# Side-chain replacements in a minibinder for an Exiguobacterium triphosphatase

The target is a putative RNA/thiamine triphosphatase from Exiguobacterium, possibly one domain of it.

Target sequence: MTQEVEIEFKSMLTKDEYETLLRAYQLDDQVRWQANDYFDTPSFQLKANGAALRIREKKHGQVLTLKQPNEVGLLETHATITEDEAEDLFKYGIIHDEQMKQALAPFQLNAPLEHLGRLETNRAELQTEDGLLVLDESHYLETTDYEIEFEVTNEEEGKRAFEGLLEKHGLPYRPAKNKIVRFMELKISRLEG

Starting minibinder: QEPEYETFPFRFPNSDSDGDFTFFEFLDVLKKHLKNGWYVSGYETYDDDDDGYTTLYVTFRKN

Backbone model:
Amino acid sequence: MTQEVEIEFKSMLTKDEYETLLRAYQLDDQVRWQANDYFDTPSFQLKANGAALRIREKKHGQVLTLKQPNEVGLLETHATITEDEAEDLFKYGIIHDEQMKQALAPFQLNAPLEHLGRLETNRAELQTEDGLLVLDESHYLETTDYEIEFEVTNEEEGKRAFEGLLEKHGLPYRPAKNKIVRFMELKISRLEG
Amino acid sequence: QEPEYETFPFRFPNSDSDGDFTFFEFLDVLKKHLKNGWYVSGYETYDDDDDGYTTLYVTFRKN
């Protein structure tokens, strides 16, 4: 068994740069979509008990996940749900899945669940000799941004390869933050008085 | 009038996983402050590459 340390380099892209890279690497047909939607009661009862609830949607289905404290680590409850069941959660804040209802019962929720936010990602990946190239288009808070990621196993070689990749395509380096941090910063910036 | 200030840190791992709890804490803190007459007066983000985390600091003000 072999363990490897994964290191990544990131840079923000413009829309035109993202689209150009997709074409250059013939990745247009390799883009895979994912959406995360986050839920809690209006008073944050799940968060108050150390729990978190989300739907993750991909092309072929939707999985409802509850994360909660366990005696050791985290307990994760996963339920594959139908489109109609997901719609009822979005619209009415109710859960139909029996396993999930049992997992939620101890929290004694006193209000319907509320949709709190959505992070949508279109991701294309390409394994190269130097590392894993990733192109992301992210949608959140009615905005869109784009990023390139390069995942490697060696920091020095990976950094040189990433810098060479940017240079090859005439791309300036633009520091990229974690997607959730970008979400929160945008939300806060719109509220800054 | 003396304004009141509160600053809250929200610490996220640089990976895309395991940030859900801090995200919900952020939303809860934000909602409670806005409902209680606070407004956002500023924010800063620090990228702690040594620890693999990014921290968002949000400062609230109430007049």
């Amino acid at each position: 068994m072999t363990q490897e340390v994964e290191i990544e380099f990131k840079s923000m892209l413009t829309k035109d740069e993202y689209e150009t890279l997709l074409r250059a690497y013939q990745l247009d047909d390799q883009v895979r979509w994912q959406a995360n939607d986050y839920f809690d009661t209006p008073s944050f009862q799940l968060k108050a008990n150390g729990a978190a609830l989300r739907i993750r949607e991909k092309k072929h289905g939707q999985v409802l996940t509850l994360k909660q404290p366990n005696e050791v680590g985290l307990l994760e409850t996963h339920a594959t749900i139908t489109e109609d069941e997901a719609e009822d959660l979005f619209k009415y804040g109710i859960i139909h899945d029996e396993q999930m209802k049992q997992a939620l019962a101890p929290f004694q929720l006193n209000a319907p669940l509320e949709h709190l936010g959505r992070l949508e990602t279109n991701r294309a990946e390409l394994q190269t000799e130097d590392g894993l190239l990733v192109l992301d288009e992210s949608h959140y808070l009615e905005t869109t941004d784009y990023e390139i990621e390069f995942e490697v196993t060696n920091e020095e070689e990976g950094k040189r390869a990433f810098e060479g990749l940017l240079e090859k395509h005439g791309l300036p380096y633009r520091p990229a933050k974690n997607k959730i941090v970008r979400f929160m910063e945008l939300k806060i910036s719109r509220l800054e008085g | 009038q003396e304004p009141e200030y509160e600053t809250f840190p929200f610490r996220f791992p640089n990976s895309d996983s395991d940030g859900d709890f801090t995200f919900f804490e952020f939303l809860d803190v934000l909602k409670k402050h806005l409902k209680n007459g606070w407004y956002v007066s500023g924010y800063e983000t620090y990228d702690d590459d040594d620890d693999g985390y990014t921290t968002l600091y949000v400062t609230f003000r109430k007049n």

All structures and binding effects described here are computed, not measured.

## T54A

The starting design is our first reference, the best design so far against which a mutant is judged. Its T54, in the third strand, rests against target V181. What happens when this threonine becomes alanine?

The mutant is a poorer predicted binder. A54 only grazes target N178 and V181, and elsewhere binder K31 loses its salt bridge to target E114. Threonine's branched side chain probably fills space that alanine leaves open.

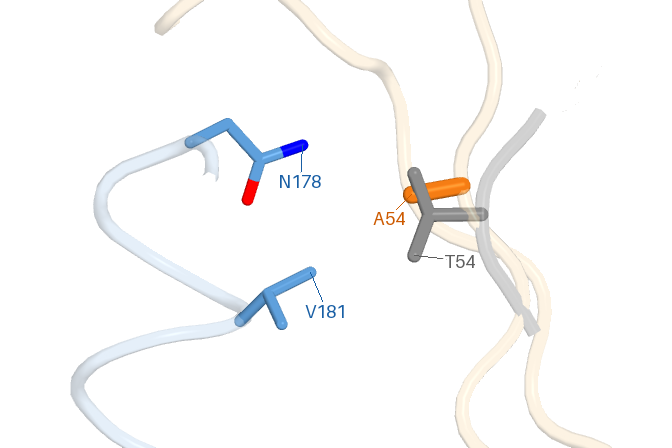
T54A beside target N178 and V181, with the old side chain gray, the new one orange and target residues blue. Dashes in these pictures mark polar contacts in a single prediction; the description keeps to bonds found in a majority of the models.

## F24Y

F24, in the binder's helix, lies among target Y38, F39, D40, K47, A52 and L116. How does the site respond to a hydroxyl on this ring?

Predicted binding is about the same, so phenylalanine stays. Y24 keeps those neighbors and adds hydrogen bonds to the backbone of target F39 and L53. A buried hydroxyl gives up its bonds to water, and the new ones may merely repay that cost.

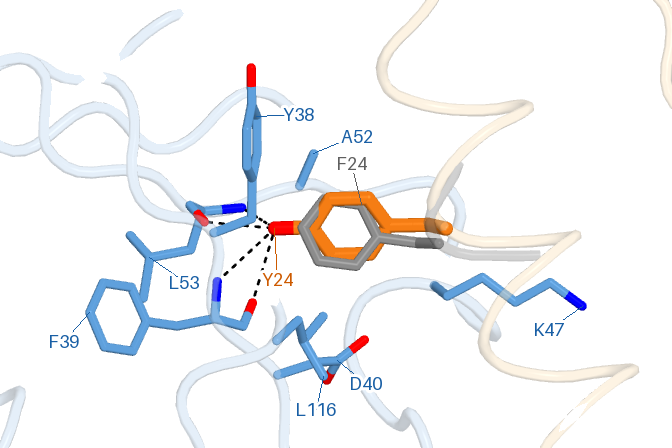
F24Y among target Y38, F39, D40, K47, A52, L53 and L116.

## D28E

Binder D28, also in the helix, touches target F44 and forms a salt bridge with K47. Does the length of this acid matter?

By the score, the mutant is level with the reference and is not kept. E28 has the same partners, probably because the flexible lysine can meet either acid.

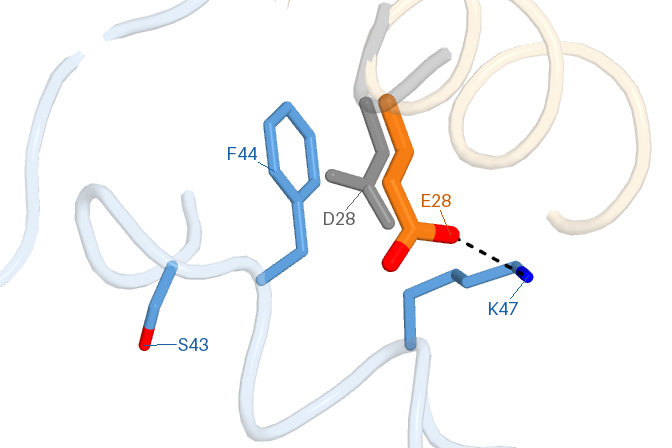
D28E near target S43, F44 and K47.

## F21L

The ring of binder F21, early in the helix, covers target G50, A51, A52, K67 and L74. What does a smaller, nonaromatic leucine do here?

It is predicted to impair binding. L21 still meets target G50, A51 and A52 but falls short of K67 and L74. Such small target residues leave an open surface, which a broad ring likely covers better.

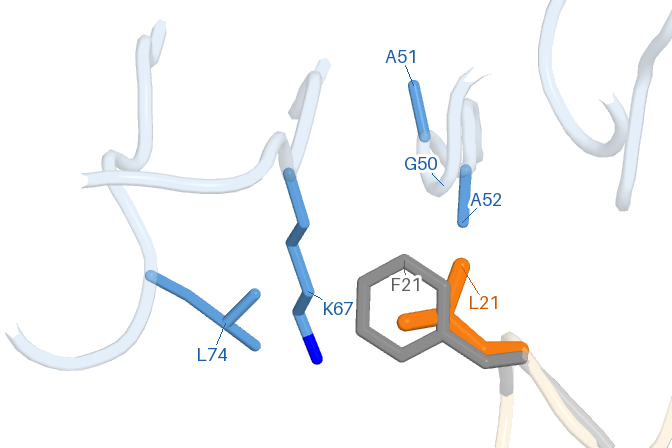
F21L with target G50, A51, A52, K67 and L74.

## D20E

Next door, binder D20 forms a salt bridge with target K67. Glutamate carries the same charge one carbon farther out. What follows from that?

This mutant is superior by the score and becomes the reference. E20 keeps the bridge to target K67, adds one to R54 and leans against Y38, while binder D18 also pairs with K67. The longer chain appears to suit a site where positive charges lie beside an aromatic surface.

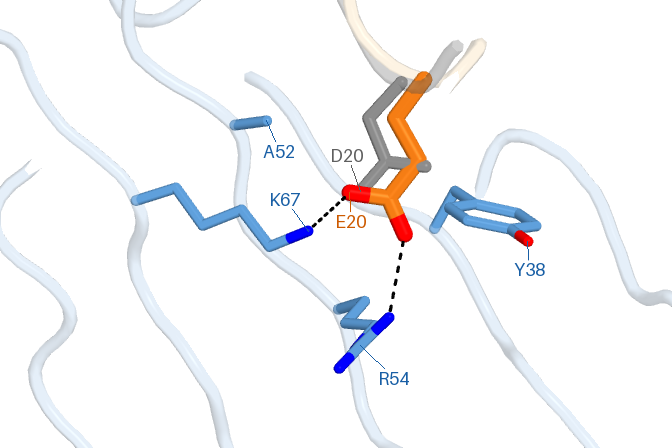
D20E with target Y38, A52, R54 and K67.

## F21W/F24M/E25Q/D28Q

These replacements all fall in the binder's helix. In the reference, F21 covers target G50, A51, A52 and L74, F24 occupies the site between Y38 and L116, E25 touches K47, and D28 meets F44 and pairs with K47. How does a mutant fare with both rings changed and both acids made neutral?

It is a poorer predicted binder. W21 covers the old patch plus target K67, but M24 shifts toward L53, R54 and K67, leaving K47 and L116. Q25 has no lasting contact, and Q28 trades its salt bridge for hydrogen bonds to target D40 and the A51 backbone. Binder L27 also loses target F44 and K187. Looser packing and lost charge pairing may both contribute, but no single replacement can be blamed.

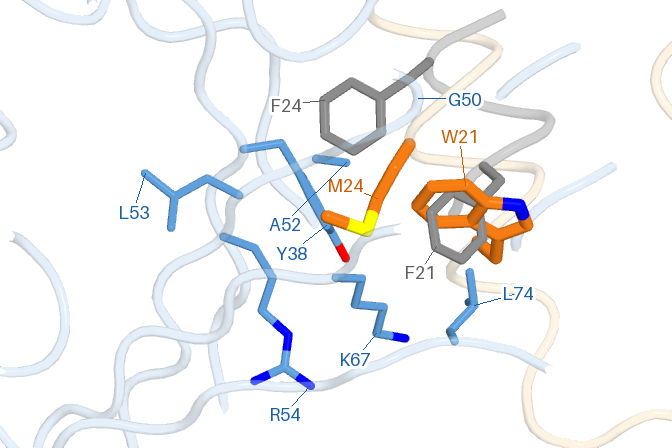
F24M and F21W with target Y38, G50, A52, L53, R54, K67 and L74.

## F21Y

Binder F21 lies over target G50, A51, A52 and L74. Tyrosine preserves the ring and adds a hydroxyl at its tip. What is the effect at this position?

The replacement is predicted to impair binding severely. The mutant cannot be placed reliably on the target, so there are no contacts to explain the result. The hydroxyl may lack room or a partner here, though that is conjecture.

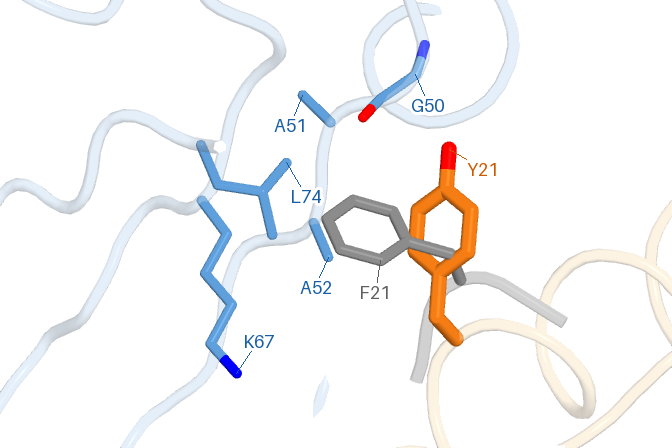
F21Y with target G50, A51, A52, K67 and L74.

## F26A

F26, midway along the binder's helix, contacts target M184 and I188. What comes of cutting it back to alanine?

The mutant is a better predicted binder and takes over as the reference. A26 itself only brushes target M184. Elsewhere, the backbone of binder N14 gains a hydrogen bond to target N178, binder E20 settles against target A52 and K67, and binder D16 moves away from the like charge of target D136. Removing the ring may let the binder seat more comfortably, although some other contacts are lost and the cause is uncertain.

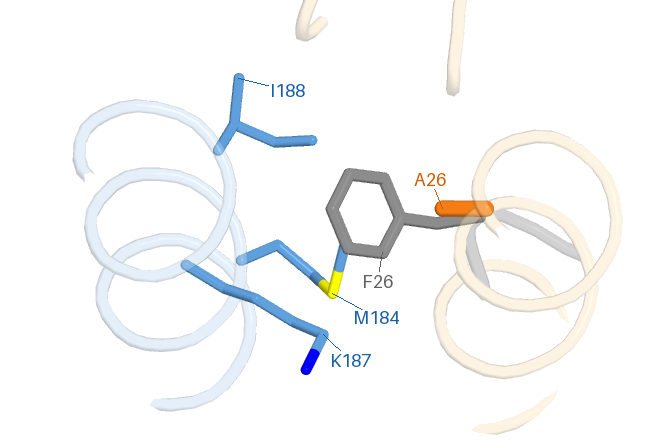
F26A beside target M184, K187 and I188.

## F12Y/D16L/E20A/F24I

Binder F12, in the first strand, touches target I180, V181 and M184. D16, in the following loop, pairs with target K10 but sits near the like charge of E149. In the helix, E20 meets target Y38, A52 and K67, and F24 lies between Y38 and L116. What happens when all four change together?

By the score, the mutant is far inferior. Y12 loses target M184, L16 touches I180, and A20 has no salt bridge and only slight contact with Y38 and I180. I24 meets target F44, K47, A52 and L116. Losing the acid at position 20 is a plausible cause, but this mutant cannot separate the effects.

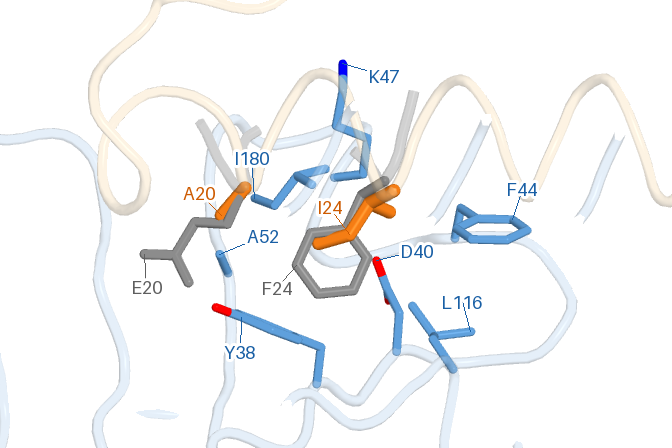
F24I and E20A with target Y38, D40, F44, K47, A52, L116 and I180.

## F24I

Binder F24 contacts target Y38, F39, D40, K47, A52 and L116. What does isoleucine do here on its own?

Predicted binding hardly changes, and the reference stands. I24 gives up target Y38, F39 and D40, picks up F44, and retains K47, A52 and L116. This site evidently accepts a branched hydrophobic group as well as a ring, so F24I alone does not explain the previous mutant's decline.

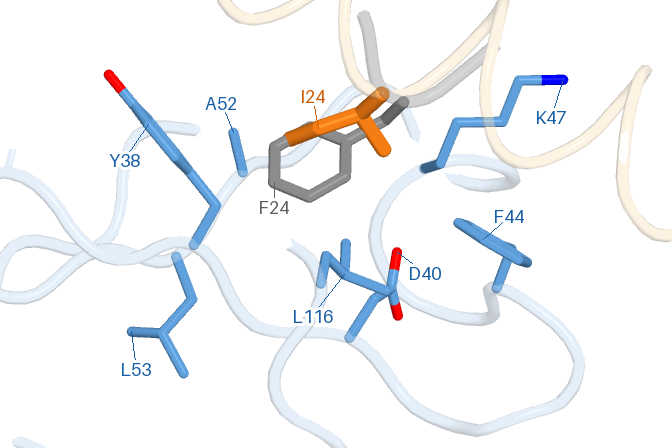
F24I among target Y38, D40, F44, K47, A52, L53 and L116.

## E25D

In the current reference, E25 of the binder's helix makes only glancing contact with target K47. How does the shorter aspartate compare?

It is neither a better nor a poorer predicted binder, and is not adopted. D25 does form a salt bridge with target K47, but binder D28 already pairs with that lysine, so another acid may add little.

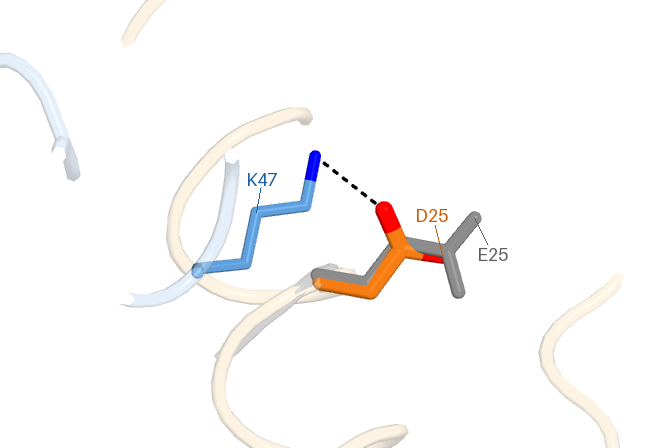
E25D beside target K47.

## E20D

Binder E20 now lies against target Y38, A52 and K67, with a salt bridge to the last. With alanine at binder position 26, what does a return to aspartate do?

The reversal is predicted to impair binding, so glutamate stays. D20 keeps only the salt bridge to target K67. The comparison has now been made in both directions, and it suggests that glutamate's reach and packing matter beyond its charge.

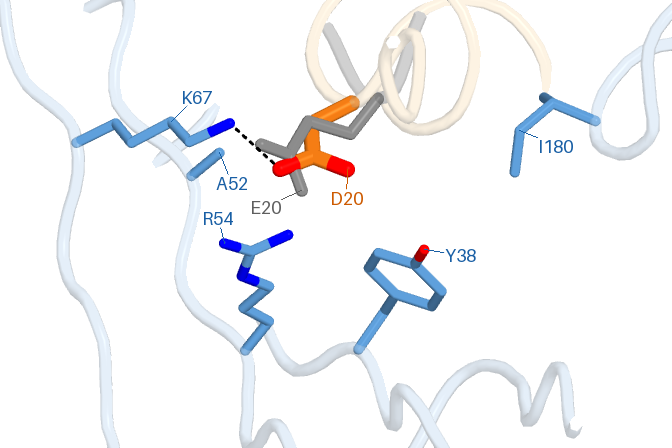
E20D with target Y38, A52, R54, K67 and I180.

## L56M

L56, in the binder's third strand, touches target M184. Methionine is similarly hydrophobic but longer and unbranched. What does the exchange bring?

The mutant is a much poorer predicted binder, and no trustworthy arrangement of the complex emerges. Without contacts to inspect, the reason stays open. A branched side chain may be needed to shape this part of the binder or to fit the target helix.

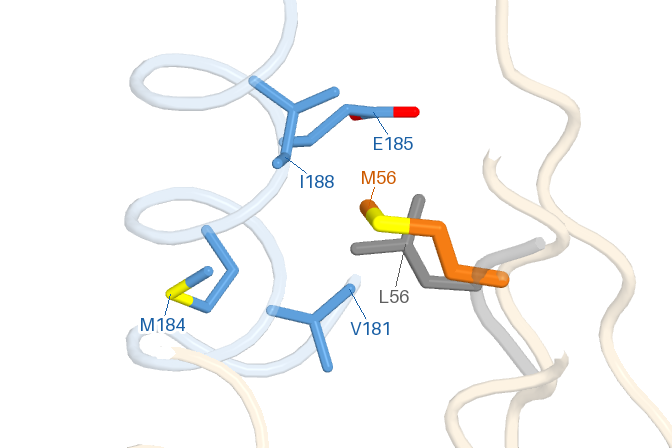
L56M laid onto the reference's pose, with target V181, M184, E185 and I188.

## L27F

L27, in the binder's helix, sits among target F44, L116, M184 and K187. How does a larger aromatic group fare there?

The score shows no real difference, and leucine is retained. F27 keeps those neighbors and reaches target F183 too, while binder E20 and F21 lose some packing against target K67. The gain and the losses may cancel.

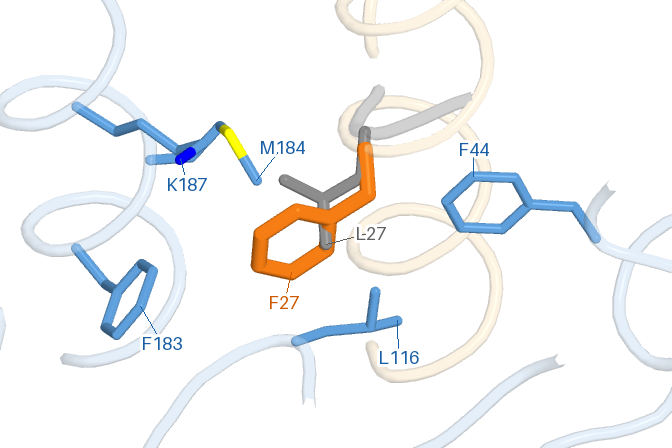
L27F among target F44, L116, F183, M184 and K187.

## S17E/F24I/Y43H/L56I

Binder S17, at the start of the helix, has no regular partner on the target, while F24 sits between target Y38 and L116. In the binder's strands, Y43 touches target I188, S189 and E192, and L56 touches M184. What do these replacements do in combination?

Together they are predicted to improve binding, and all four pass into the new reference. E17 forms salt bridges with target R54, R56 and K67, and I24 again meets F44, K47, A52 and L116. H43 stays against target I188 and S189 and hydrogen-bonds to E192, while I56 spans M184, E185 and I188. Binder D16 also gains hydrogen bonds to the backbone of target K179 and I180.

An acid facing a basic cluster is an appealing explanation, as is the broader contact of the branched I56. Yet only F24I has been tested alone, with a neutral result, so the credit belongs to the group.

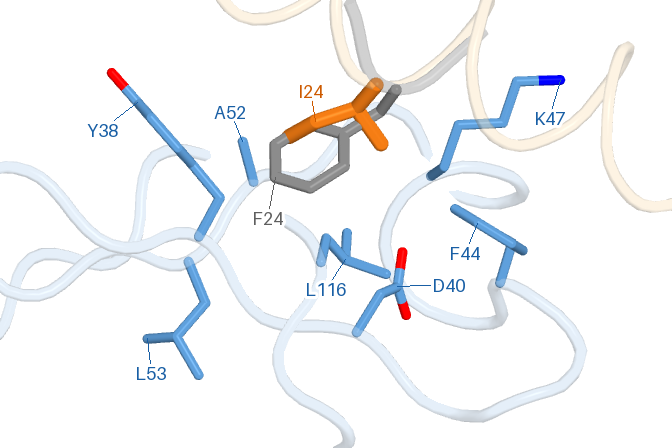
F24I with target Y38, D40, F44, K47, A52, L53 and L116.

## D49K

D49 lies in a binder loop and makes no sustained contact with the target. What does reversing its charge do?

Predicted binding is essentially unaffected, and the replacement is dropped. K49 finds no partner either, so the position is probably too distant for its charge to count.

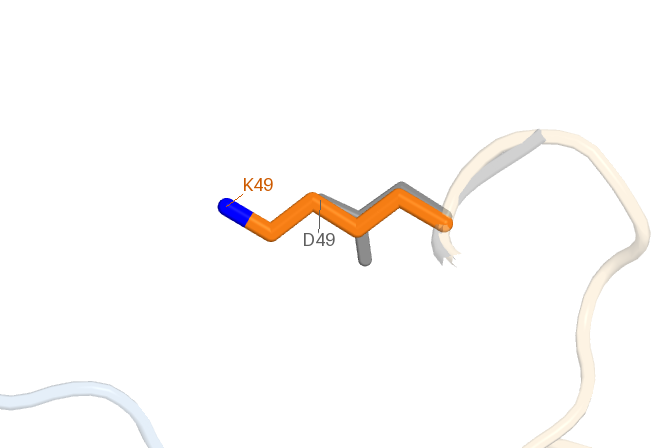
D49K, with no target residue close enough to be drawn.

## D28E

Binder D28 still touches target F44 and pairs with K47, but its helical neighbor at position 24 is now isoleucine. How does glutamate compare in this setting?

Once more the two are about equal by the score, and aspartate remains. E28 reproduces the contacts, supporting the idea that this site accepts either length of acid.

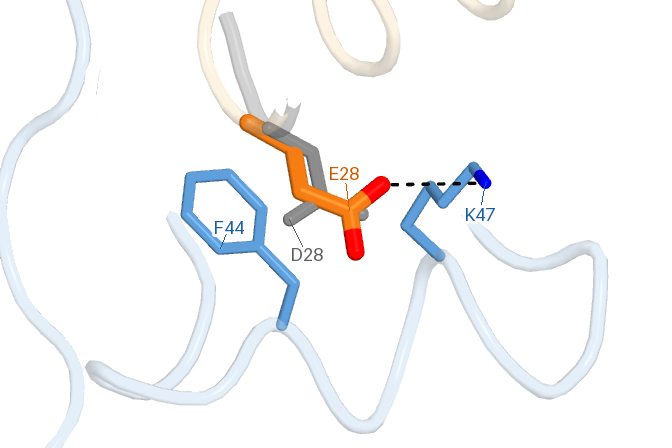
D28E beside target F44 and K47.

## D16Y

In the loop before the binder's helix, D16 nestles against target N178, K179 and I180, hydrogen-bonding to the backbone of the last two. What happens with a large, uncharged tyrosine?

The mutant is a comparable predicted binder and does not displace the reference. Y16 hydrogen-bonds to target N36 and Y38 and touches L119 and I180, while binder N14 loses its backbone bond to target N178. One set of interactions seems to substitute for another.

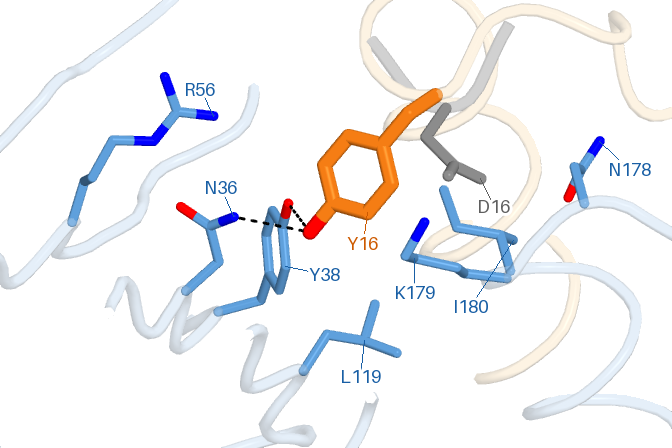
D16Y with target N36, Y38, R56, L119, N178, K179 and I180.

## The resulting design and what the target favors

The best design carries S17E/D20E/F24I/F26A/Y43H/L56I. It is a far better predicted binder than the starting design, and its interface is modelled with confidence.

Final sequence: QEPEYETFPFRFPNSDEDGEFTFIEALDVLKKHLKNGWYVSGHETYDDDDDGYTTIYVTFRKN

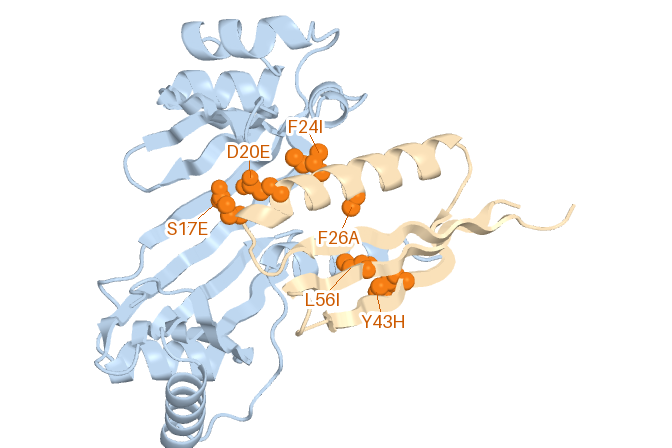
The final complex, with the target pale blue, the binder pale orange and side chains that differ from the start as orange spheres.

The predictions favor hydrophobic coverage of the target helix running from I180 to L191. Binder F12, F23, L27, L30, L34, V40, I56 and V58 supply it, though most were never varied alone. Along that same helix, the predictions prefer threonine to alanine at binder position 54, but alanine to phenylalanine at 26. Backbone hydrogen bonds to target N178 and G193 secure the ends, with binder T45 and H43 bonding to target E185 and E192.

On the neighboring surface, phenylalanine is favored at binder position 21, over target G50 to A52. Positions 24 and 27 are more forgiving: the first accepts phenylalanine, tyrosine or isoleucine, and the second leucine or phenylalanine. The target's basic cluster of R54, R56 and K67 is best met by glutamate at binder position 20, joined in the best design by another at 17. Either acid serves at binder position 28, opposite target K47.

The predictions argue most strongly against tyrosine at binder position 21 and methionine at 56, and also against leucine at 21 and aspartate at 20. They give little reason to add contacts for their own sake, since extra hydrogen bonds, salt bridges and ring contacts repeatedly leave predicted binding unchanged.